The target is an Mce-associated membrane protein from Nocardioides.

Target sequence: MVVAAWSGLSLRSSTHDADDRDAALEAARRAAQTFTTYDYRELDGSFDALLALGTENFRSSFGEAVKQLRPIIRREKARSSGEVVATALGDSTGDDSVMVLVAMDVRVDNRSAQQGEERRFRLRLALQRIEGEWLLDEIATVT

Starting antibody Fv, with each chain numbered sequentially: VH: QITLKESGPTLVKPTQTLTLTCTFSGFFLPFFQYADSWIRQPPGKALEWLALIDDDDNKRNNPSLKSRLTVTKDTSKNQVVLTMTNMDPVDTATYYCARTVLSPVFQYWGQGTLVTVSS VL: DIQMTQSPSSLSTSVGDRVTITCRASQGISKGLAWYQQKPGKAPKLLIYENPPFGSGVASRFSGSGSGTDFTFTISSLQPEDVATYFCQQFYSSVTTFGQGTKLEIK

The two are predicted to dock like this:
Amino acid sequence: MVVAAWSGLSLRSSTHDADDRDAALEAARRAAQTFTTYDYRELDGSFDALLALGTENFRSSFGEAVKQLRPIIRREKARSSGEVVATALGDSTGDDSVMVLVAMDVRVDNRSAQQGEERRFRLRLALQRIEGEWLLDEIATVT
Amino acid sequence: QITLKESGPTLVKPTQTLTLTCTFSGFFLPFFQYADSWIRQPPGKALEWLALIDDDDNKRNNPSLKSRLTVTKDTSKNQVVLTMTNMDPVDTATYYCARTVLSPVFQYWGQGTLVTVSS
Amino acid sequence: DIQMTQSPSSLSTSVGDRVTITCRASQGISKGLAWYQQKPGKAPKLLIYENPPFGSGVASRFSGSGSGTDFTFTISSLQPEDVATYFCQQFYSSVTTFGQGTKLEIK
């Protein structure tokens, strides 16, 4: 009886930690997919979707970049599609902060690259948990 | 907002090696095709493209200077580095870093740094 | 390398005048040409990359035309803030090259 009750409590604690990790990985997957996917014909939708996944820090930084990039993307008729290949948890520096590594395949087409080649990227996503949700705070390439 | 800033020595002696660093600030979007170039302008003269490194780490040097130039990138520091060997007084110029995004034209420029080569 | 030759080398004219600057390539470059403005002590600023003029902050009085070897940059009505050096860039070949520039001044 005591062993069974103790095992049950231990299992439930491990399930909560696994659920938190799964939530962070899924948030990172969605953020990476959204970040690497856009179409010059529907830029506002793509960028709004990405901004909705980010912290205030990300929205502030990305919003400024978007203002400069939008006319370039439209003029070059650029499109991007990404597919997440793998995700992995990196080191955590706190309970509400985690690093996720994402491997993905991305293809970019534009006027200069008539048939864009698929390229592999490794991305590092810094996520923050705010009010129970994992949000994208920073994103960068890893070489 | 993307910004670029050149840093390095402003005075170099003949035969020395010049090392310049371009530091990028602002949001970086790796899924956009881009290339980072070094471009110089001697006082009162035309711009001369020196070298580039792109988002896929492909490199190209101006053939006229090819053996003297090395360009490298440190993505973790958002930096691109130019190394130019065997400096000569004729290499005195303002050195710029510049970025092309999805296009063959330079949309973003650093402020430039004057490098004087003299004894 | 593709040589880019600009004319005139300098030009002095009045506010409100129409300004025309030409750039000639040593071989055909199709439409692979751009125009830049550079003010003293400043980095170049991209003005024209294909029609229409590139990006926000480029005045509608600037235009470019041409194909092949002969290209023209025009300021329809010169303004005081247009005092600068203007130059072209060919991006047709893998070694991009620039014109020598045209210094524009106001009388």
């Amino acid at each position: 009886m005591v062993v069974a009750a103790w095992s049950g409590l231990s299992l439930r604690s491990s399930t909560h930690d696994a659920d938190d990790r799964d939530a962070a990985l899924e948030a990172a997957r969605r953020a990476a997919q959204t970040f690497t996917t856009y179409d010059y014909r529907e830029l506002d939708g793509s960028f709004d979707a990405l901004l909705a996944l980010g912290t205030e820090n990300f929205r502030s930084s990305f919003g400024e970049a978007v203002k400069q990039l939008r006319p370039i993307i439209r003029r070059e008729k650029a499109r991007s599609s990404g597919e997440v290949v793998a995700t992995a948890l990196g080191d955590s520096t706190g309970d509400d902060s985690v690093m996720v590594l994402v491997a993905m395949d991305v293809r970019v087409d534009n006027r200069s690259a008539q048939q864009g080649e698929e390229r592999r990227f490794r991305l590092r996503l810094a996520l923050q948990r705010i009010e129970g949700e994992w949000l994208l705070d920073e994103i960068a390439t890893v070489t | 907002q993307i910004t670029l800033k050149e840093s390095g020595p402003t005075l170099v002696k003949p035969t020395q090696t010049l090392t310049l660093t371009c530091t990028f600030s602002g949001f970086f979007l790796p899924f956009f095709q881009y290339a980072d170039s070094w471009i110089r302008q001697p006082p009162g003269k035309a711009l001369e493209w020196l070298a580039l490194i792109d988002d896929d780490d492909n490199k190209r040097n101006n053939p006229s200077l090819k053996s003297r130039l090395t360009v490298t990138k440190d993505t973790s520091k958002n930096q691109v580095v130019l190394t130019m060997t065997n400096m000569d007084p004729v290499d005195t110029a303002t050195y710029y870093c510049a970025r092309t995004v999805l296009s063959p034209v330079f949309q973003y420029w650093g402020q430039g740094t004057l490098v004087t080569v003299s004894s | 390398d593709i040589q880019m030759t600009q004319s005139p080398s300098s030009l002095s004219t009045s506010v409100g005048d129409r300004v025309t600057i030409t750039c000639r390539a040593s071989q055909g470059i199709s439409k692979g040409l751009a125009w830049y403005q550079q003010k003293p002590g400043k980095a170049p600023k991209l003005l024209i990359y294909e029609n229409p003029p590139f990006g926000s902050g480029v005045a509608s009085r600037f235009s470019g035309s041409g194909s092949g070897t002969d290209f023209t940059f025009t300021i329809s009505s010169l303004q005081p803030e247009d005092v600068a050096t203007y130059f072209c860039q060919q991006f047709y070949s893998s070694v991009t090259t620039f014109g020598q520039g045209t210094k524009l001044e106001i009388k």

Every structure and outcome here is a computed prediction; nothing has been measured.

## Variant 1: heavy F32G + D55E

Heavy Phe32, in CDR-H1, rests against target Tyr38, Leu69 and Ile73, while heavy Asp55, in CDR-H2, forms a salt bridge with target Arg119. If only variants that improve binding make the cut, does this one qualify?

Prediction: It doesn't; binding is flat, and the starting design remains the parent sequence.

Glycine makes no lasting contact, but glutamate keeps the bridge. Heavy Val101 now reaches target Leu69, perhaps helping to offset the missing ring.

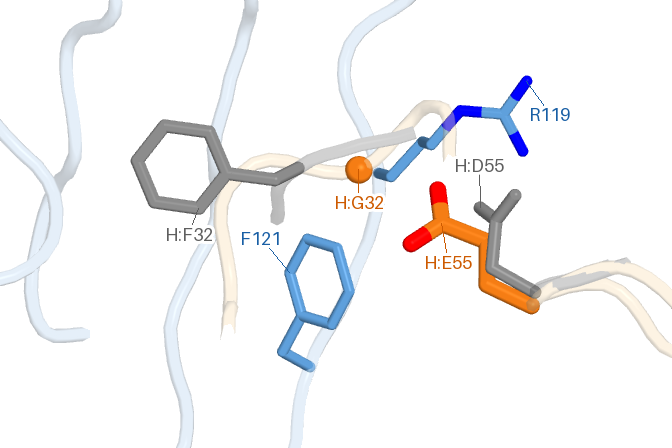
Heavy F32G + D55E near target Arg119 and Phe121, with the old binder overlaid on the new pose, old side chains gray, new ones orange and target residues blue. In every panel, a dashed line is a polar contact in that particular model; the description keeps to bonds found in a majority of the models.

## Variant 2: heavy F32M + L102R

Heavy Leu102, in CDR-H3, sits among target Ile72, Ile73, Glu76 and Ala78, sharing Ile73 with heavy Phe32. Is binding diminished when they become arginine and methionine, respectively?

Prediction: Yes, greatly diminished.

No reliable bound structure emerges. A charged arginine plausibly suits this largely nonpolar patch poorly, though the pair cannot separate its effect from methionine's.

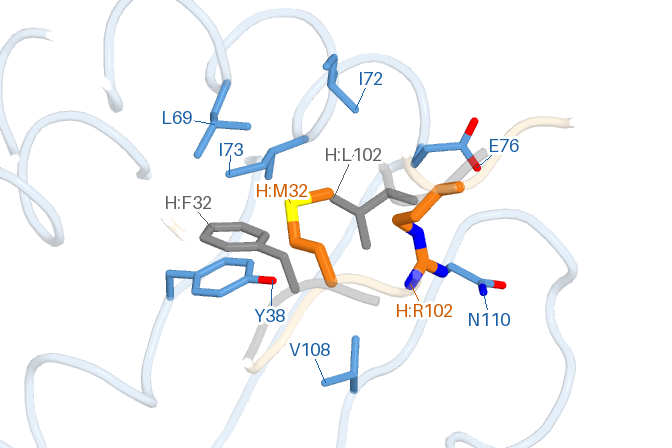
Heavy F32M + L102R with target Tyr38, Leu69, Ile72, Ile73 and Glu76.

## Variant 3: heavy F31W + V101F

Heavy Phe31 touches target Phe35, Thr36 and Tyr38, and heavy Val101 touches target Ile72. Would the antibody bind better or worse with both enlarged?

Prediction: Neither; it should be similar.

Tryptophan meets target Phe35, Phe62 and Leu69, and the new phenylalanine spans target Leu69, Ile72 and Ile73. However, heavy Gln33 loses its hydrogen bond to target Asn110, so gains and losses may cancel.

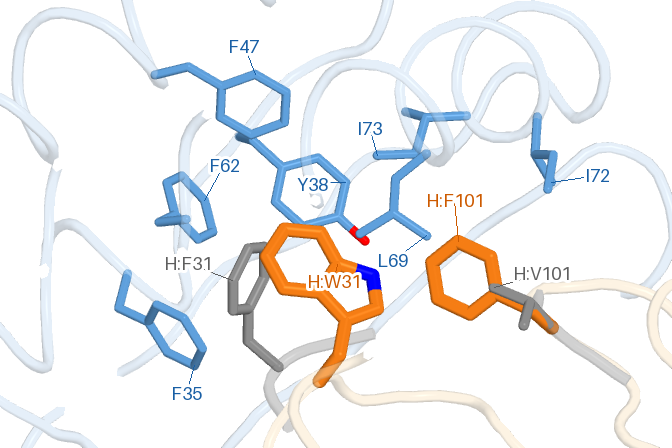
Heavy F31W + V101F near target Phe35, Phe62, Leu69, Ile72 and Ile73, with the old binder overlaid on the new pose.

## Variant 4: heavy D56Q + L102N

Heavy Asp56 forms a salt bridge with target Arg119, and heavy Leu102 lies against the target helix carrying Ile72 and Ile73. With neutral amides at both positions, is this variant a weaker or stronger partner?

Prediction: Weaker, it appears.

The complex is too uncertain for its contacts to be read. Removing a charge beside target Arg119 could hurt, as could placing a polar group against the isoleucines.

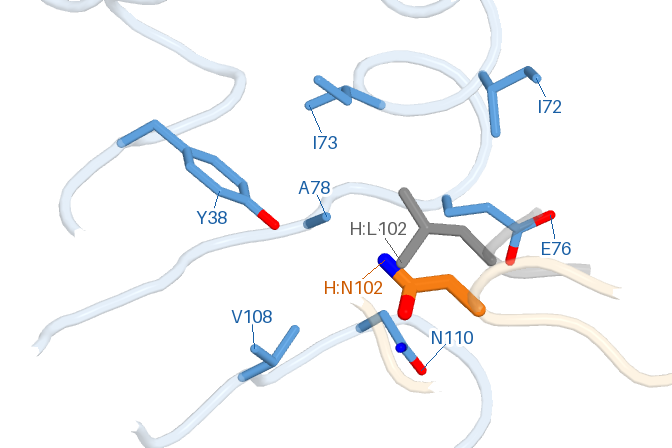
Heavy L102N with target Tyr38, Ile72, Ile73, Glu76 and Ala78.

## Variant 5: heavy P30Q + light P52E

Heavy Pro30 leans on target Phe35 and Thr141, while light Pro52, in CDR-L2, makes a backbone hydrogen bond to target Arg75. What does replacing both prolines do to binding?

Prediction: It leaves binding essentially unchanged.

Glutamine only grazes target Phe121 and Thr141, and glutamate only grazes target Arg75. Heavy Phe31 trades target Tyr38 for Leu123, Ala140 and Thr141, a rearrangement that may compensate.

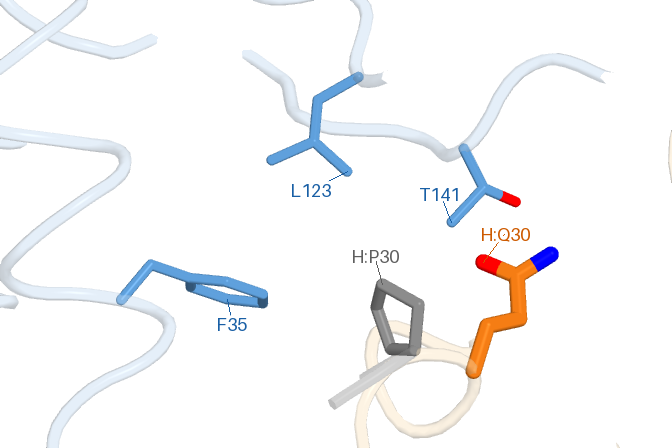
Heavy P30Q with target Phe35, Leu123 and Thr141.

## Variant 6: light Y49R

The framework residue light Tyr49 lies against target Arg75, hydrogen-bonding to it through the backbone, and also hydrogen-bonds to target Glu76 and Arg111. Does arginine here qualify as an improvement?

Prediction: It doesn't; binding stays about level.

Arginine stays against target Arg75, forms a salt bridge with Glu76 and hydrogen-bonds to Ser112. The hydrogen bonds to target Arg75 and Arg111 go, including light Pro52's, so this looks like an even exchange of polar contacts.

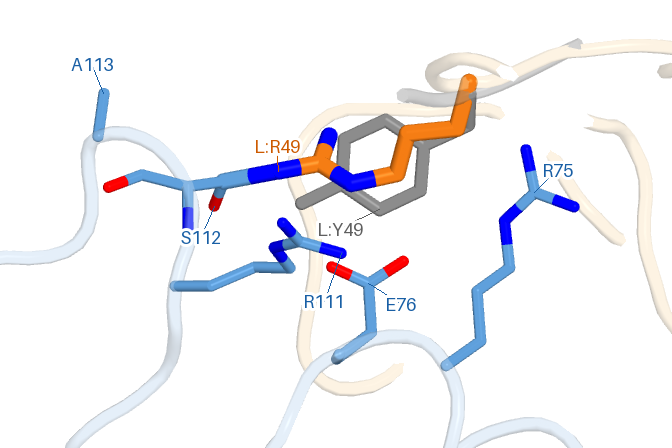
Light Y49R near target Arg75, Glu76, Arg111 and Ser112, with the old binder overlaid on the new pose.

## Variant 7: light P52E

This time light Pro52, with its backbone hydrogen bond to target Arg75, changes alone. Is binding diminished?

Prediction: No, it is about the same.

Glutamate lies against target Arg75, but the hydrogen bond disappears and no salt bridge forms. Bringing opposite charges close is apparently not enough.

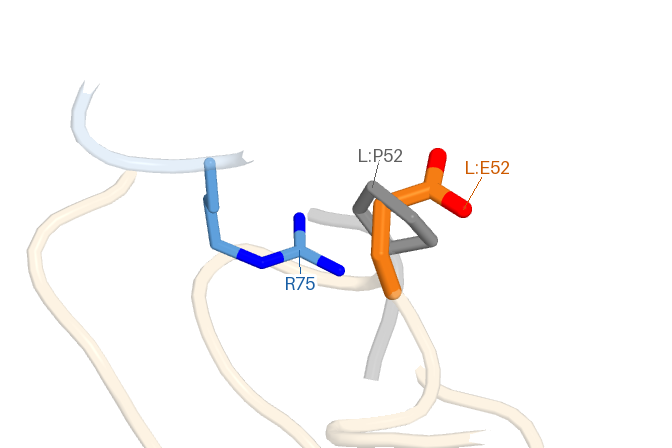
Light P52E beside target Arg75.

## Variant 8: heavy L102N

Asparagine alone now replaces heavy Leu102 at its seat among target Ile72, Ile73, Glu76 and Ala78. Would the antibody bind better or worse?

Prediction: Far worse, apparently.

There is no dependable pose to inspect, but the loss belongs to this one edit. Asparagine is roughly leucine's shape, which suggests that the site needs a nonpolar surface: burying an amide is costly without hydrogen-bond partners.

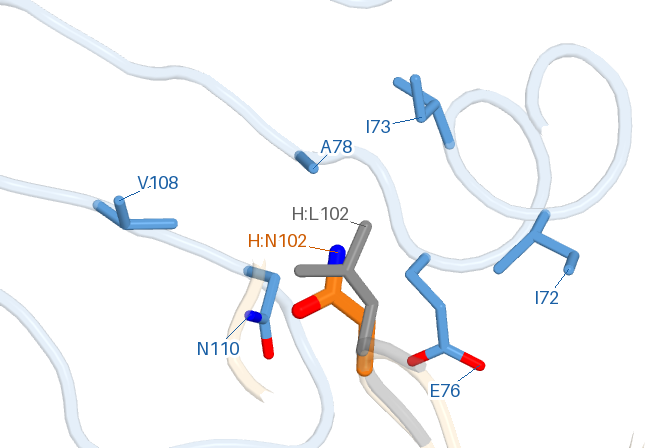
Heavy L102N with target Ile72, Ile73, Glu76, Ala78, Val108 and Asn110.

## Variant 9: heavy L102R + light E50D

Heavy Leu102, against target Ile72 and Ile73, becomes arginine, while light Glu50, salt-bridged to target Arg111, shortens to aspartate. Is the result a weaker or stronger partner?

Prediction: Much weaker, it appears.

The antibody cannot be placed with confidence. Aspartate may contribute, but both variants with heavy Arg102 fare badly, suggesting that nearby target Glu76 cannot make up for the lost leucine.

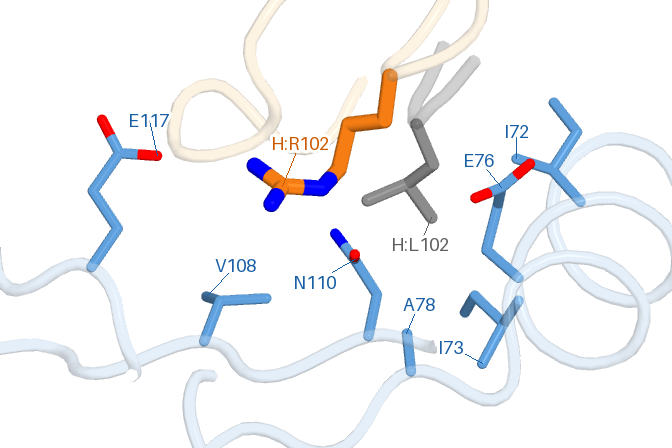
Heavy L102R with target Ile72, Ile73, Glu76, Ala78 and Glu117.

## Variant 10: heavy F31V + light P52A

Heavy Phe31 contacts target Phe35, Thr36 and Tyr38, and light Pro52 holds target Arg75 through a backbone hydrogen bond. What does shrinking both do to binding?

Prediction: It enhances binding, and both edits enter the parent sequence.

Valine touches only target Thr36, and alanine just brushes target Arg75. These sparser contacts don't explain the gain, and neither edit can claim it alone.

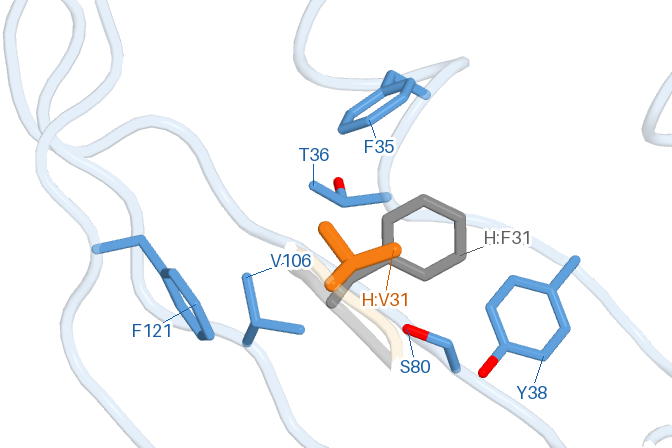
Heavy F31V with target Phe35, Thr36, Tyr38, Val106 and Phe121.

## Variant 11: heavy V31H + S103G

In the new parent sequence, heavy Val31 touches target Thr36, and heavy Ser103 touches target Glu76. If only better binding earns a place, does this pair qualify?

Prediction: It qualifies; binding goes up, and both edits are carried forward.

Histidine nestles against target Phe35, Thr36 and Phe121 and hydrogen-bonds to the backbone of Phe35. Glycine skims target Ile72, Glu76 and Ser112, and light Tyr49 gains a hydrogen bond to target Arg111. A ring that can hydrogen-bond may suit this partly polar pocket, though glycine could also help by letting CDR-H3 settle.

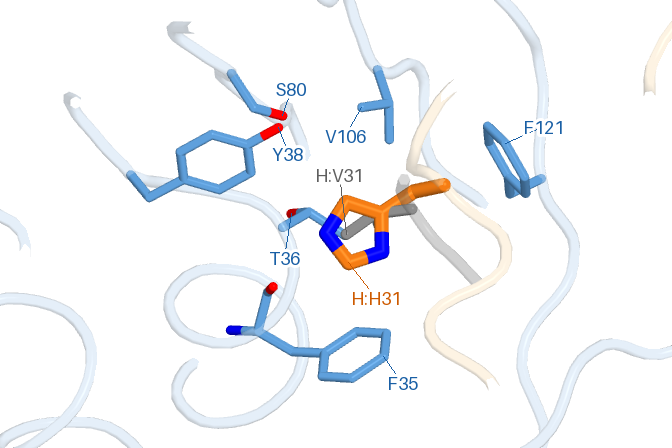
Heavy V31H with target Phe35, Thr36, Tyr38, Val106 and Phe121.

## Variant 12: heavy D55Y + light E50Y

Heavy Asp55 and light Glu50 form salt bridges with target Arg119 and Arg111, respectively. Is binding diminished when both become tyrosine?

Prediction: Yes, diminished.

Each tyrosine still lies against its arginine, but the bridges are gone, and light Tyr49 loses hydrogen bonds to target Arg75 and Arg111. Heavy Asp56 picks up a bridge to target Arg119, apparently too little to compensate. Charge pairing probably matters at one or both sites.

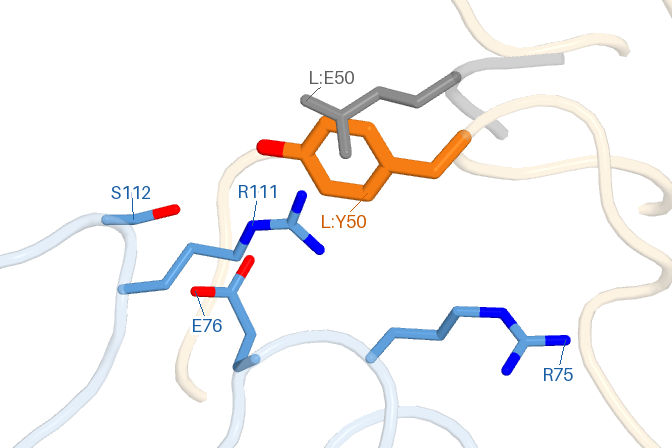
Light E50Y with target Arg75, Glu76, Arg111 and Ser112.

## Variant 13: heavy F32L

The ring of heavy Phe32 rests against target Tyr38, Leu69 and Ile73. Would the antibody bind better or worse with leucine there?

Prediction: Better, and the edit joins the parent sequence.

Leucine contacts target Val108 instead. Heavy His31 switches its hydrogen bond from the backbone of target Phe35 to target Tyr38, and heavy Gln107 gains one to the backbone of target Gln68. Leucine may give the loops room to settle while still making a nonpolar contact, which the glycine of variant 1 lacks.

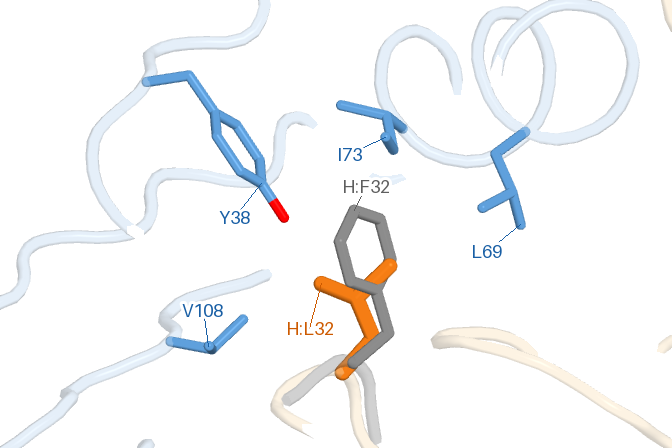
Heavy F32L with target Tyr38, Leu69, Ile73 and Val108.

## Variant 14: heavy H31F + light A52D

Heavy His31 now sits among target Phe35, Thr36, Tyr38, Val106 and Phe121, hydrogen-bonded to Tyr38. Light Ala52 scarcely reaches target Arg75. Do phenylalanine and aspartate make a weaker or stronger partner?

Prediction: Weaker, it appears.

Phenylalanine keeps the same neighbors without the hydrogen bond, and heavy Leu32 moves from target Val108 to Tyr38 and Leu69. Aspartate does gain a salt bridge with target Arg75. Losing histidine's bond is a plausible cause, though neither edit is tested alone.

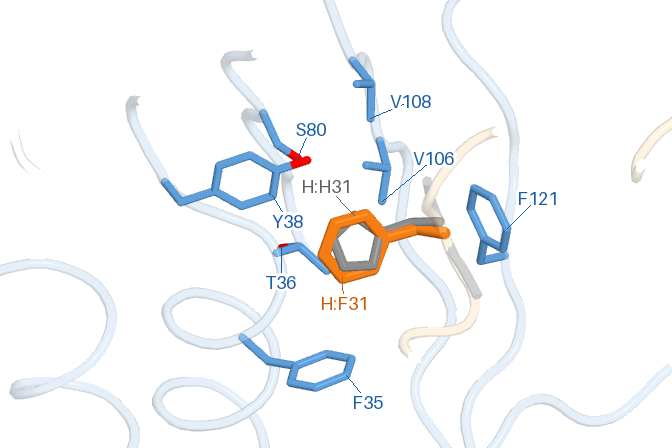
Heavy H31F with target Phe35, Thr36, Tyr38, Val106, Val108 and Phe121.

## Variant 15: heavy L102I

In the parent sequence, heavy Leu102 contacts target Ile72, Ile73 and Glu76. What does swapping it for its isomer do to binding?

Prediction: It impairs binding severely.

Isoleucine keeps target Ile73 and Glu76 but exchanges Ile72 for Ala78 and Asn110. Heavy His31 loses its hydrogen bond to target Tyr38, and heavy Leu32 loses target Val108. Branching closer to the backbone seems to disturb the fit of both CDR-H3 and CDR-H1.

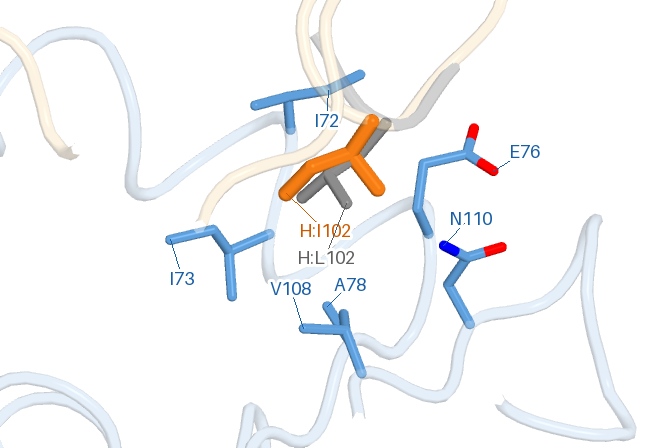
Heavy L102I with target Ile72, Ile73, Glu76, Ala78 and Asn110.

## What this target wants from a binder

The best design is variant 13, predicted to bind far better than the start. It carries heavy F31H + F32L + S103G and light P52A.

Final sequence: VH: QITLKESGPTLVKPTQTLTLTCTFSGFFLPHLQYADSWIRQPPGKALEWLALIDDDDNKRNNPSLKSRLTVTKDTSKNQVVLTMTNMDPVDTATYYCARTVLGPVFQYWGQGTLVTVSS VL: DIQMTQSPSSLSTSVGDRVTITCRASQGISKGLAWYQQKPGKAPKLLIYENAPFGSGVASRFSGSGSGTDFTFTISSLQPEDVATYFCQQFYSSVTTFGQGTKLEIK

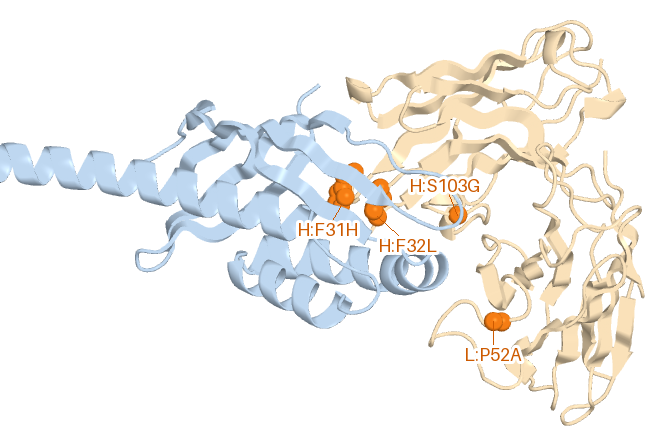
The final complex, with the target pale blue, the binder pale orange and side chains that differ from the start as orange spheres.

Above all, the predictions favor leucine at heavy 102, against target Ile72, Ile73 and Glu76. Every variant with asparagine, arginine or even isoleucine there fares worse, so shape seems to count alongside hydrophobicity.

In CDR-H1, they favor a ring that can hydrogen-bond, histidine, at heavy 31, and a medium-sized nonpolar leucine at heavy 32. Heavy Phe27 and Leu29 also cover the surface around target Phe35 and Phe62 in the final model, though no variant tests them. Small residues suit heavy 103 and light 52, but their individual contributions are unresolved.

Around this core, the predictions favor keeping acidic side chains at heavy 55 and light 50, opposite target Arg119 and Arg111, and avoiding the double swap to tyrosine. Extra aromatic bulk at heavy 31 and 101, arginine at light 49 and an acid at light 52 bring no predicted gain in the variants tried.